Side-chain changes in a minibinder against a bacterial YdhG-like domain-containing protein

A single tyrosine, flanked by acidic residues and leucines, was the only aromatic side chain at the largely helical site studied on this bacterial YdhG-like domain-containing protein. The binder was a 65-residue minibinder. All structures were computed, and each reported shift in binding reflects a prediction for that variant's interface rather than a measurement.

Target sequence: MSDVKTKKNNQSPLDFINTVAHTTRKEDSLYLLELMETVTGKKPVMWGDSIVGYDEYEMVYASGRKAHWPMVGFSPRKQNLSIYIMPGFSIIDDLLPVLGKHKTSKACLYINKLADVDLDILKQIIERAITYMRAKY

Starting binder sequence: QSLLEMVEEIFKNGKVGDKHKRIARYLVKYSNPKSRKEIISYFERRAKELGSKKLLEIYLDLARQ

Predicted starting complex, target first:
Amino acid sequence: MSDVKTKKNNQSPLDFINTVAHTTRKEDSLYLLELMETVTGKKPVMWGDSIVGYDEYEMVYASGRKAHWPMVGFSPRKQNLSIYIMPGFSIIDDLLPVLGKHKTSKACLYINKLADVDLDILKQIIERAITYMRAKY
Amino acid sequence: QSLLEMVEEIFKNGKVGDKHKRIARYLVKYSNPKSRKEIISYFERRAKELGSKKLLEIYLDLARQ
């Protein structure tokens, strides 16, 4: 319910990332921007104020209400990078132990900086997420 | 802030890894022809100023795109 208000908009993802004050996080965000575009084959689109999303799916709630969400995406936050893994973590439970330093909560994978993780493993995580979402929706 | 200013900020110290090469290519991809020219020229100039083989490699990679 609380995330139903997140909507696609016309804000430039590059302009948004340029506002990130933390230099390492800005550079990491630019890397993720390119990586997710390459993996998904889709252009990045802003969702709400701070989410860079790729592709889109429709969710139907039990009430019959419909909402749209990005299939994968990320958000540079004040303290970390939030990476959205919409299928959840069961499809990547073999990859998380070898990813490097991270935290998980709900659909979010939290990484302080990309230097803390294996980028090939991160790429594989994103690949599995988008493949699963496209098969399901 | 212009894309050139962003490039200048990121690359000012000449530190370059594989991550930085991908960033440079991506920023050029999203630039208009004027900005692309400015960014590519920046890498040529900065590589010469610093004697940086890695910045020269970025310049050559971008100039061939």

In the starting model, binder helix 2 lay along the target helix bearing that tyrosine, Y31. Binder I23 packed against target E27, L30 and Y31, while binder K19, R22 and K29 formed salt bridges with target D28, E34 and E37, respectively. Binder helix 1 reached target N18, K26, E27 and L30. Each step changed binder residues in the template, the best design up to that point, and was judged against it.

1. Binding with Q1->N/K19->F/L27->V/K29->F was predicted to worsen sharply. In the template, binder Q1 rested on target N18, and binder L27 only grazed target L14 and L30. Phenylalanine could replace neither lysine's salt bridge, to target D28 or E37. The variant could not be placed reliably, and no single change could be blamed. The starting design remained the template.

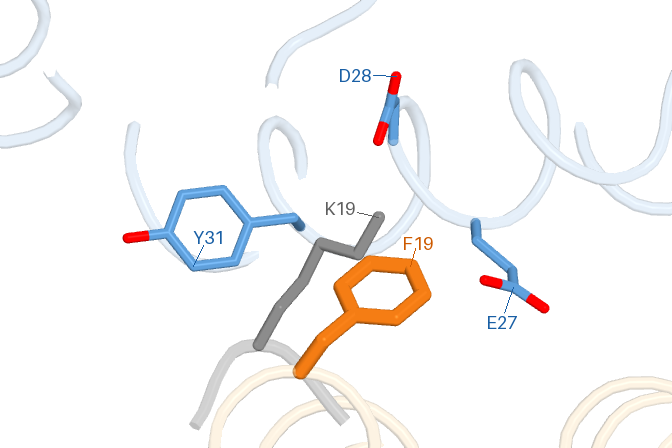
K19->F overlaid on the template's pose near target E27, D28 and Y31, with the old side chain in gray, the new one in orange and target residues in blue. The close-ups each come from a single predicted structure, whose polar contacts are dashed; the text goes by what most predictions agree on, which may be fewer bonds.

2. For K19->E/R22->M, the prediction was a large reduction in binding. Both original helix 2 residues had packed on target Y31 while pairing with target D28 or E34. Removing two positive charges and adding a negative one probably suited this acidic surface poorly. No dependable pose emerged, and the pair was discarded.

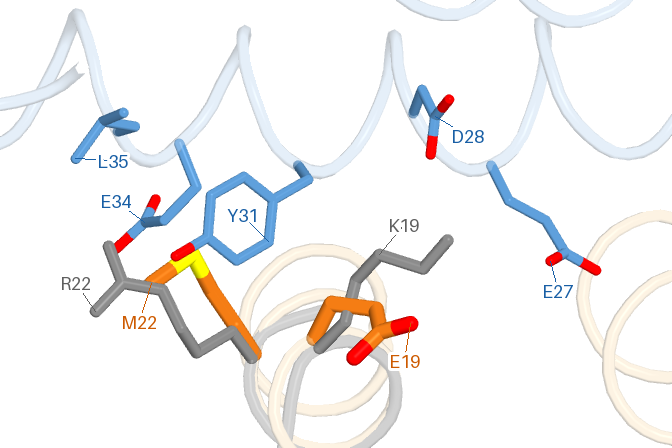
K19->E/R22->M beside target E27, D28, Y31 and E34.

3. The E9->K/L27->N variant, set against the template, was predicted to be a much weaker binder. Binder E9, in helix 1, had formed a salt bridge with target K26, which a lysine would be expected to repel. Binder position 27 also became polar beside target L14 and L30. Either change might have unsettled the pose, and neither was kept.

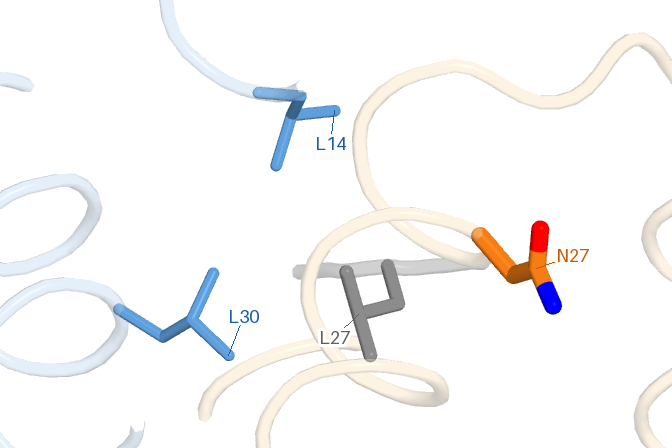
L27->N overlaid on the template's pose near target L14 and L30.

4. Binding with Q1->N/K29->Q was predicted to hold about level. Neither new side chain kept a steady contact: the N-terminal packing on target N18 and the salt bridge to target E37 disappeared, as did the hydrogen bond from binder Y30 to target E37. These interactions therefore seemed dispensable here, pointing to K19->F or L27->V as likelier causes of the loss in step 1. The template was unchanged.

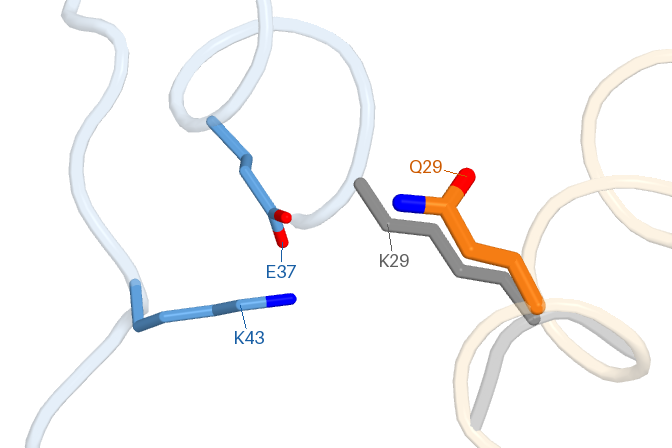
K29->Q beside target E37 and K43.

5. For K19->W, the prediction was essentially no effect on binding. Tryptophan gave up the salt bridge to target D28 but packed on target E27 and Y31, while binder H20 and I23 lost their contacts with target E27. The broad indole ring may have made up in packing what was lost in charge pairing. The template kept its lysine.

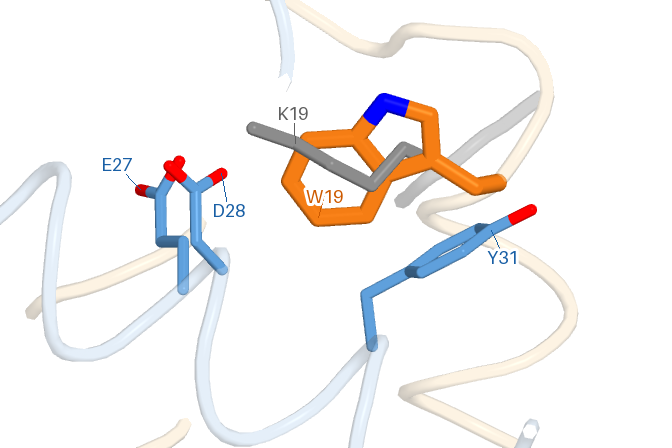
K19->W beside target E27, D28 and Y31.

6. The E9->D variant was predicted to be a weaker binder than the template. Aspartate preserved the charge that had paired with target K26, but it is one methylene shorter and less favorable in a helix. The pose became uncertain, suggesting that reach or helix stability mattered as well as charge. Glutamate was retained.

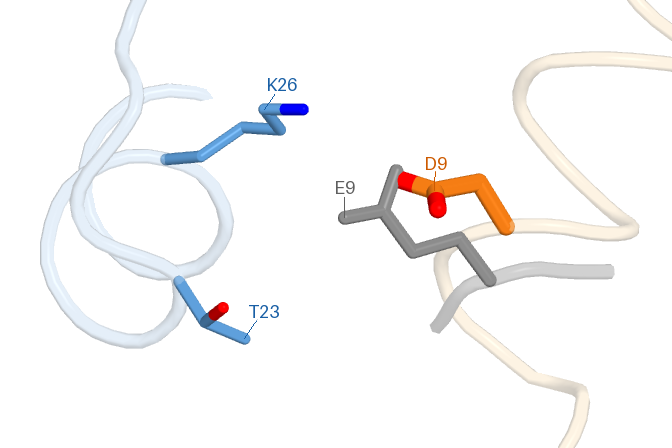
E9->D beside target T23 and K26.

7. Binding with M6->L/H20->R was predicted to improve. In binder helix 2, arginine replaced a hydrogen bond to target E27 with a salt bridge and packing, as suits a long, positively charged side chain beside a glutamate. In helix 1, L6 kept methionine's contact with target L30 but not with N18, and binder I10 also reached target L30. The two contributions could not be separated, and both changes entered the template.

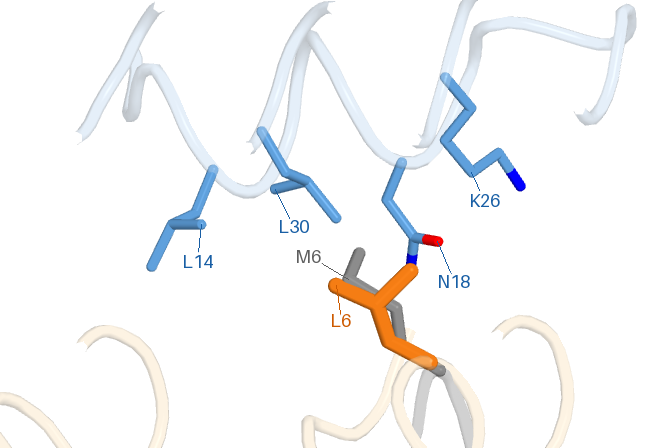
M6->L beside target L14, N18, K26 and L30.

8. For S2->V/I10->V, the prediction was enhanced binding. Binder S2 had made no steady contact, whereas valine packed on target L14, D15 and N18, and binder E5 gained a hydrogen bond to target N18. The smaller V10 stayed on target E27 but released L30. Added nonpolar surface at the start of helix 1 offered a plausible explanation, although neither change was tested alone. Both were carried forward.

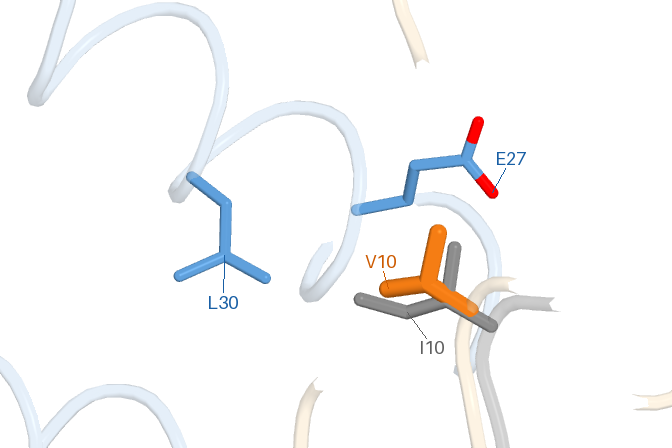
I10->V beside target E27 and L30.

9. The Y26->W variant, compared with this template, was a far weaker binder in the prediction. Binder Y26, in helix 2, had packed on target L33, E34 and E37 and hydrogen-bonded to the last of these. Tryptophan lacks the hydroxyl and is bulkier, so lost bonding, crowding or both could explain why no credible pose remained. Tyrosine stayed.

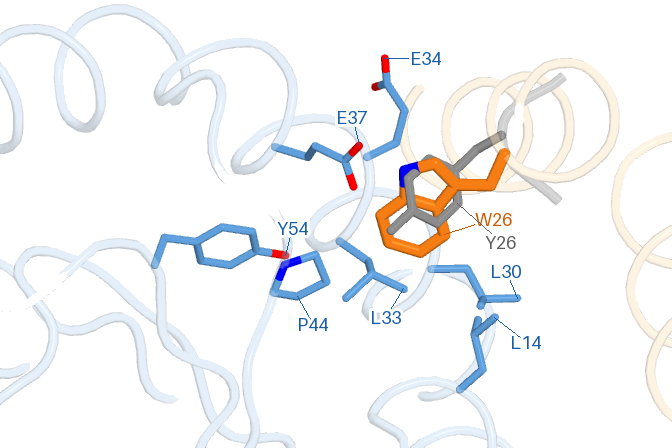
Y26->W overlaid on the template's pose near target L30, L33, E34 and E37.

10. Binding with V2->I/K19->T/Y26->F/L27->Y was predicted to fall steeply. Threonine could not reproduce binder K19's salt bridge to target D28 and offered little surface for target E27 and Y31, while phenylalanine removed the hydroxyl facing target E37. Binder positions 2 and 27, both near target L14, grew larger. Without a trustworthy pose, the effects could not be disentangled, and the set was dropped.

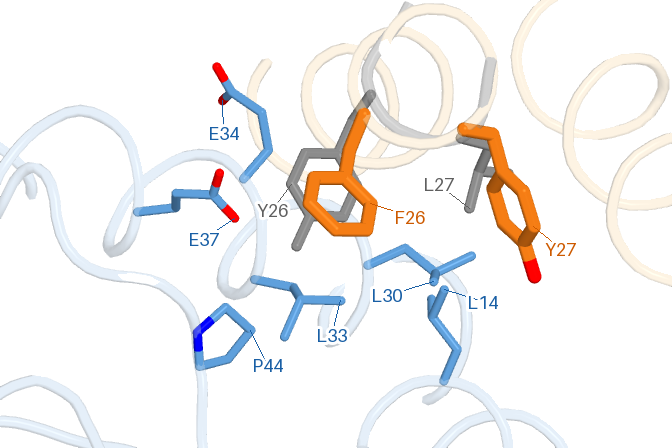
Y26->F/L27->Y overlaid on the template's pose near target L14, L30, L33 and E37.

11. For V2->T/L6->Y, the prediction was greatly reduced binding. In the template, binder L6 sat among target L14, N18, K26 and L30, a space that tyrosine may have overfilled. Threonine put a hydroxyl where binder V2 had offered a methyl group near target L14, D15 and N18. The placement was unreliable, and neither change was adopted.

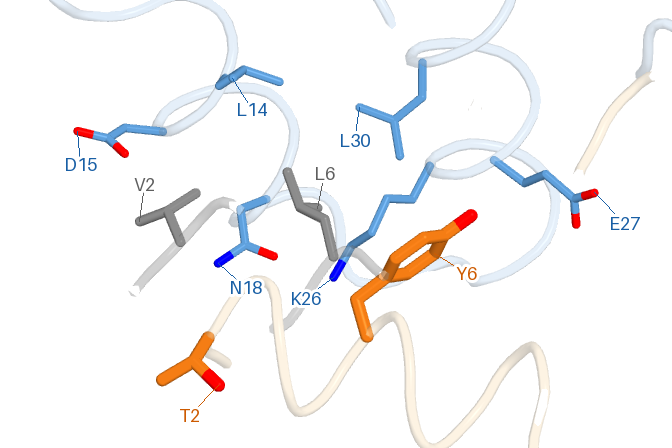
V2->T/L6->Y beside target L14, D15, N18, K26 and L30.

12. The K19->Q variant was predicted to bind far more weakly than the template, and had no well-defined pose. Lysine had bridged to target D28 and packed on target E27 and Y31. Glutamine supplies neither that charge nor the large ring of the tryptophan tolerated on the earlier template in step 5, so the position appeared to need one or the other. Lysine was kept.

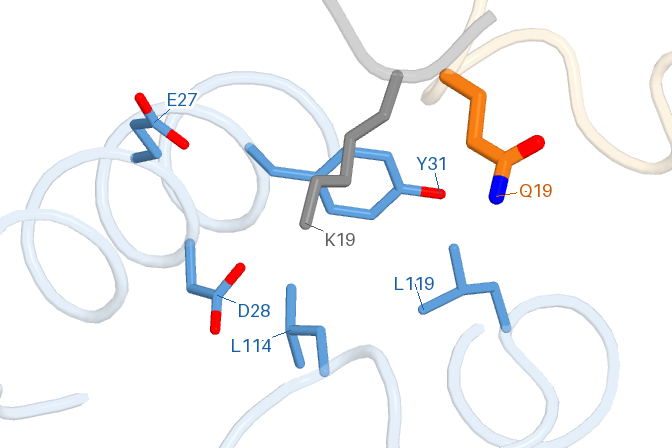
K19->Q beside target E27, D28 and Y31.

13. Binding with E5->Y/L6->I/R20->L/Y30->R was predicted to deteriorate greatly. The changes fell on binder E5's hydrogen bond to target N18, binder L6's packing around target L30, binder R20's salt bridge to target E27 and binder Y30's contacts with target E37. Leucine could not sustain the salt bridge, but the complex was too uncertain to single out a cause. The template stood.

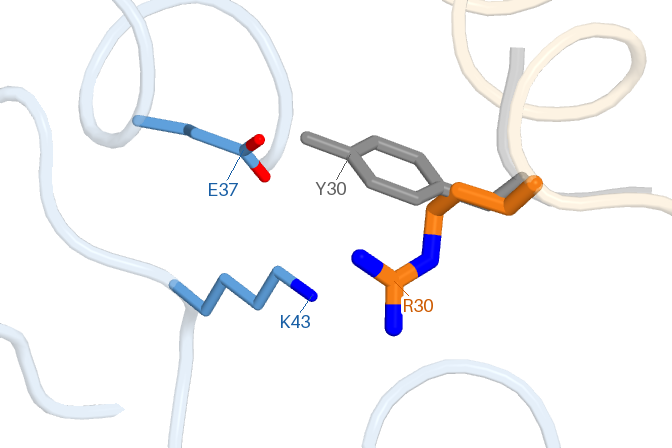
Y30->R overlaid on the template's pose near target E37 and K43.

14. For E5->Q, the prediction was stronger binding. Glutamate in binder helix 1 had hydrogen-bonded to target N18, whereas glutamine only brushed it, so the contacts did not explain the gain. Removing a negative charge near a mostly acidic site may have helped. Q5 joined the template.

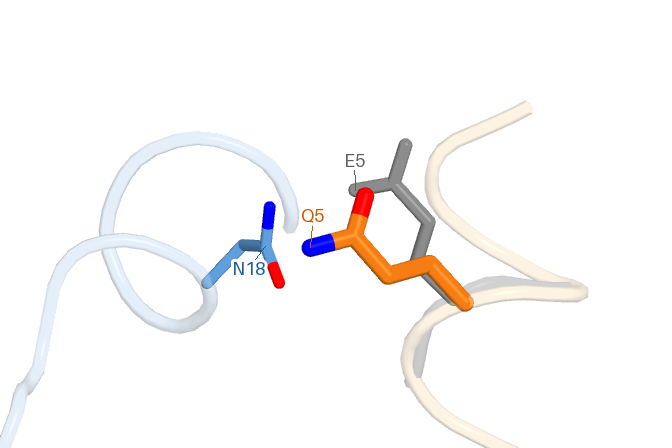
E5->Q beside target N18.

15. The V10->I/R20->F variant, set against the updated template, was a much weaker predicted binder. Isoleucine regained contact with target L30, and phenylalanine still packed on target E27 but without the salt bridge. Binder V2 and L6 both lost target N18, and L6 also lost target K26. Because I10 had been present in the gain at step 7, the missing arginine was the likelier cause, though unproven. Both changes were rejected.

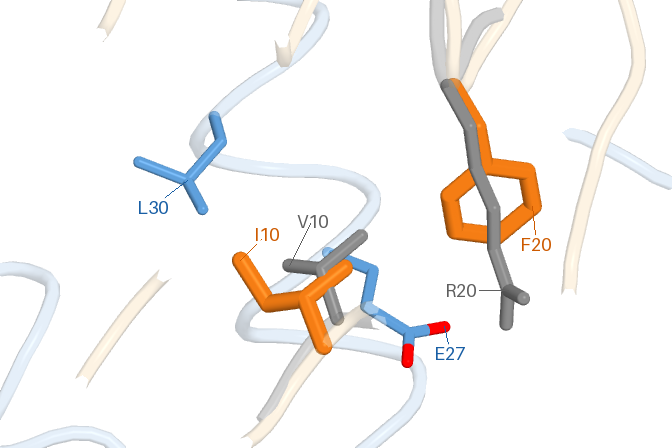
V10->I/R20->F beside target E27 and L30.

16. Binding with V2->R/V16->L/R20->H/K29->S was predicted to worsen markedly. Binder R2 traded packing on target N18 for a salt bridge to target D15, and binder position 20 fell back to a hydrogen bond with target E27. Binder S29 and Y30 both lacked steady contact with target E37, and loop position 16 remained uninvolved. The new salt bridge apparently did not offset the combined losses, and the variant was set aside.

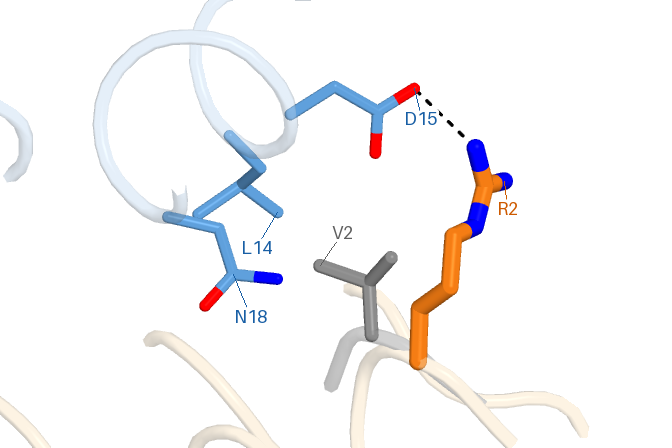
V2->R beside target L14, D15 and N18.

17. For L3->Y/E9->R/L27->Y/Y30->R, the prediction was a severe drop in binding. Binder L3, L27 and Y30 had all lain near target L14, with Y30 also hydrogen-bonded to target E37, so the two new tyrosines may have crowded that region. The charge facing target K26 was reversed again, as in step 3. No convincing pose was obtained, and nothing was carried forward.

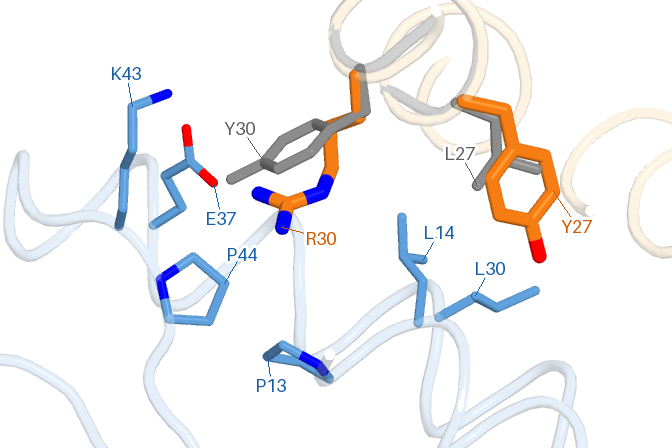
L27->Y/Y30->R overlaid on the template's pose near target L14, L30, E37 and K43.

18. The L3->P/G17->S/K37->R/E38->Q variant was predicted to be a stronger binder than the template. None of the new residues, in helix 1, the following loop and helix 3, touched the target steadily, and binder position 3 gave up its packing on target L14. Instead, binder L27 settled onto target L14 and binder Y30 onto target K43. The benefit may thus have come indirectly, from a small shift in seating. All four changes were adopted, with none individually credited.

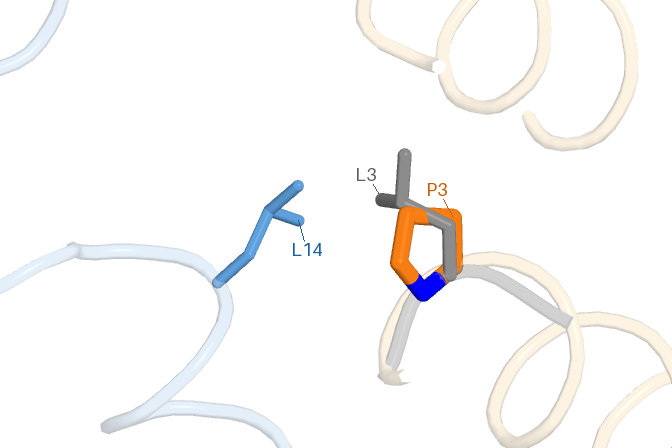
L3->P beside target L14.

19. Binding with Q5->F/E9->D/I23->E/Y30->R was predicted to weaken drastically. I23->E placed a carboxylate in the middle of the interface, against target E27, L30 and Y31, and E9->D had already been unfavorable alone. Binder Y30 had packed on and hydrogen-bonded to target E37 and K43, whereas binder Q5 had scarcely met target N18. The pose was unresolved, blame could not be apportioned, and the template was retained.

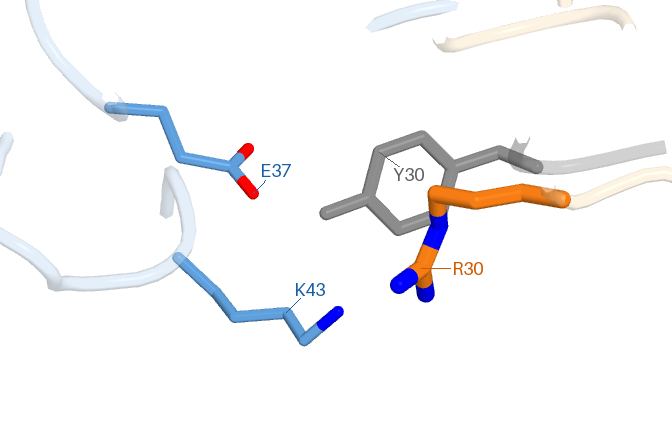
Y30->R overlaid on the template's pose near target E37 and K43.

The best design overall was that of step 18, carrying S2->V/L3->P/E5->Q/M6->L/I10->V/G17->S/H20->R/K37->R/E38->Q. It was predicted to bind far better than the starting design, and its interface was modelled with confidence.

Final binder sequence: QVPLQLVEEVFKNGKVSDKRKRIARYLVKYSNPKSRRQIISYFERRAKELGSKKLLEIYLDLARQ

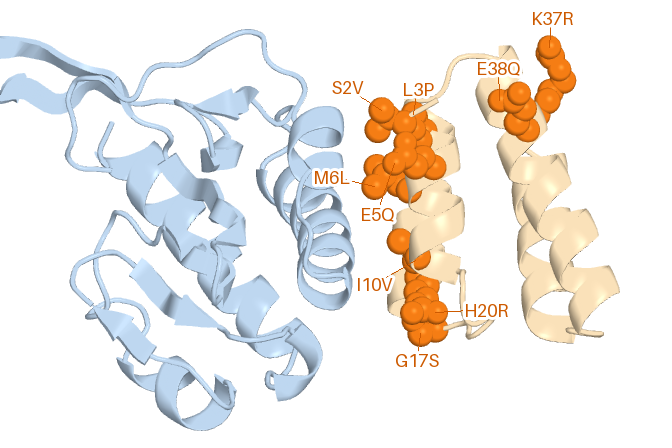
The final complex, with the target in pale blue, the binder in pale orange and side chains that differ from the start as orange spheres.

Overall, the predictions favored compact nonpolar packing bordered by complementary charges. Binder V2, L6, V10, I23 and L27 supplied the aliphatic surface, together covering target L14, N18, K26, E27, L30 and Y31. Binder Y26 lay on target L33, E34 and E37, and tryptophan was disfavored in its place. Binder Y30 engaged target E37 and K43. Every variant that altered L27 or Y30 fared poorly, although always alongside other changes.

Along the acidic target helix, the predictions favored long basic side chains: binder K19 for target D28, R20 for target E27 and R22 for target E34, the last two supported only by combined changes. Tryptophan could stand in at binder position 19, but glutamine could not, and the salt bridge from binder K29 to target E37 appeared optional. Target K26 was best met by glutamate at binder position 9, with even aspartate falling short, while neutral glutamine was preferred to glutamate at binder position 5. On more tentative evidence from combined changes, the features to avoid were acidic residues at binder positions 19 and 23, positive charge at 9, and aromatic bulk at 6 and 27.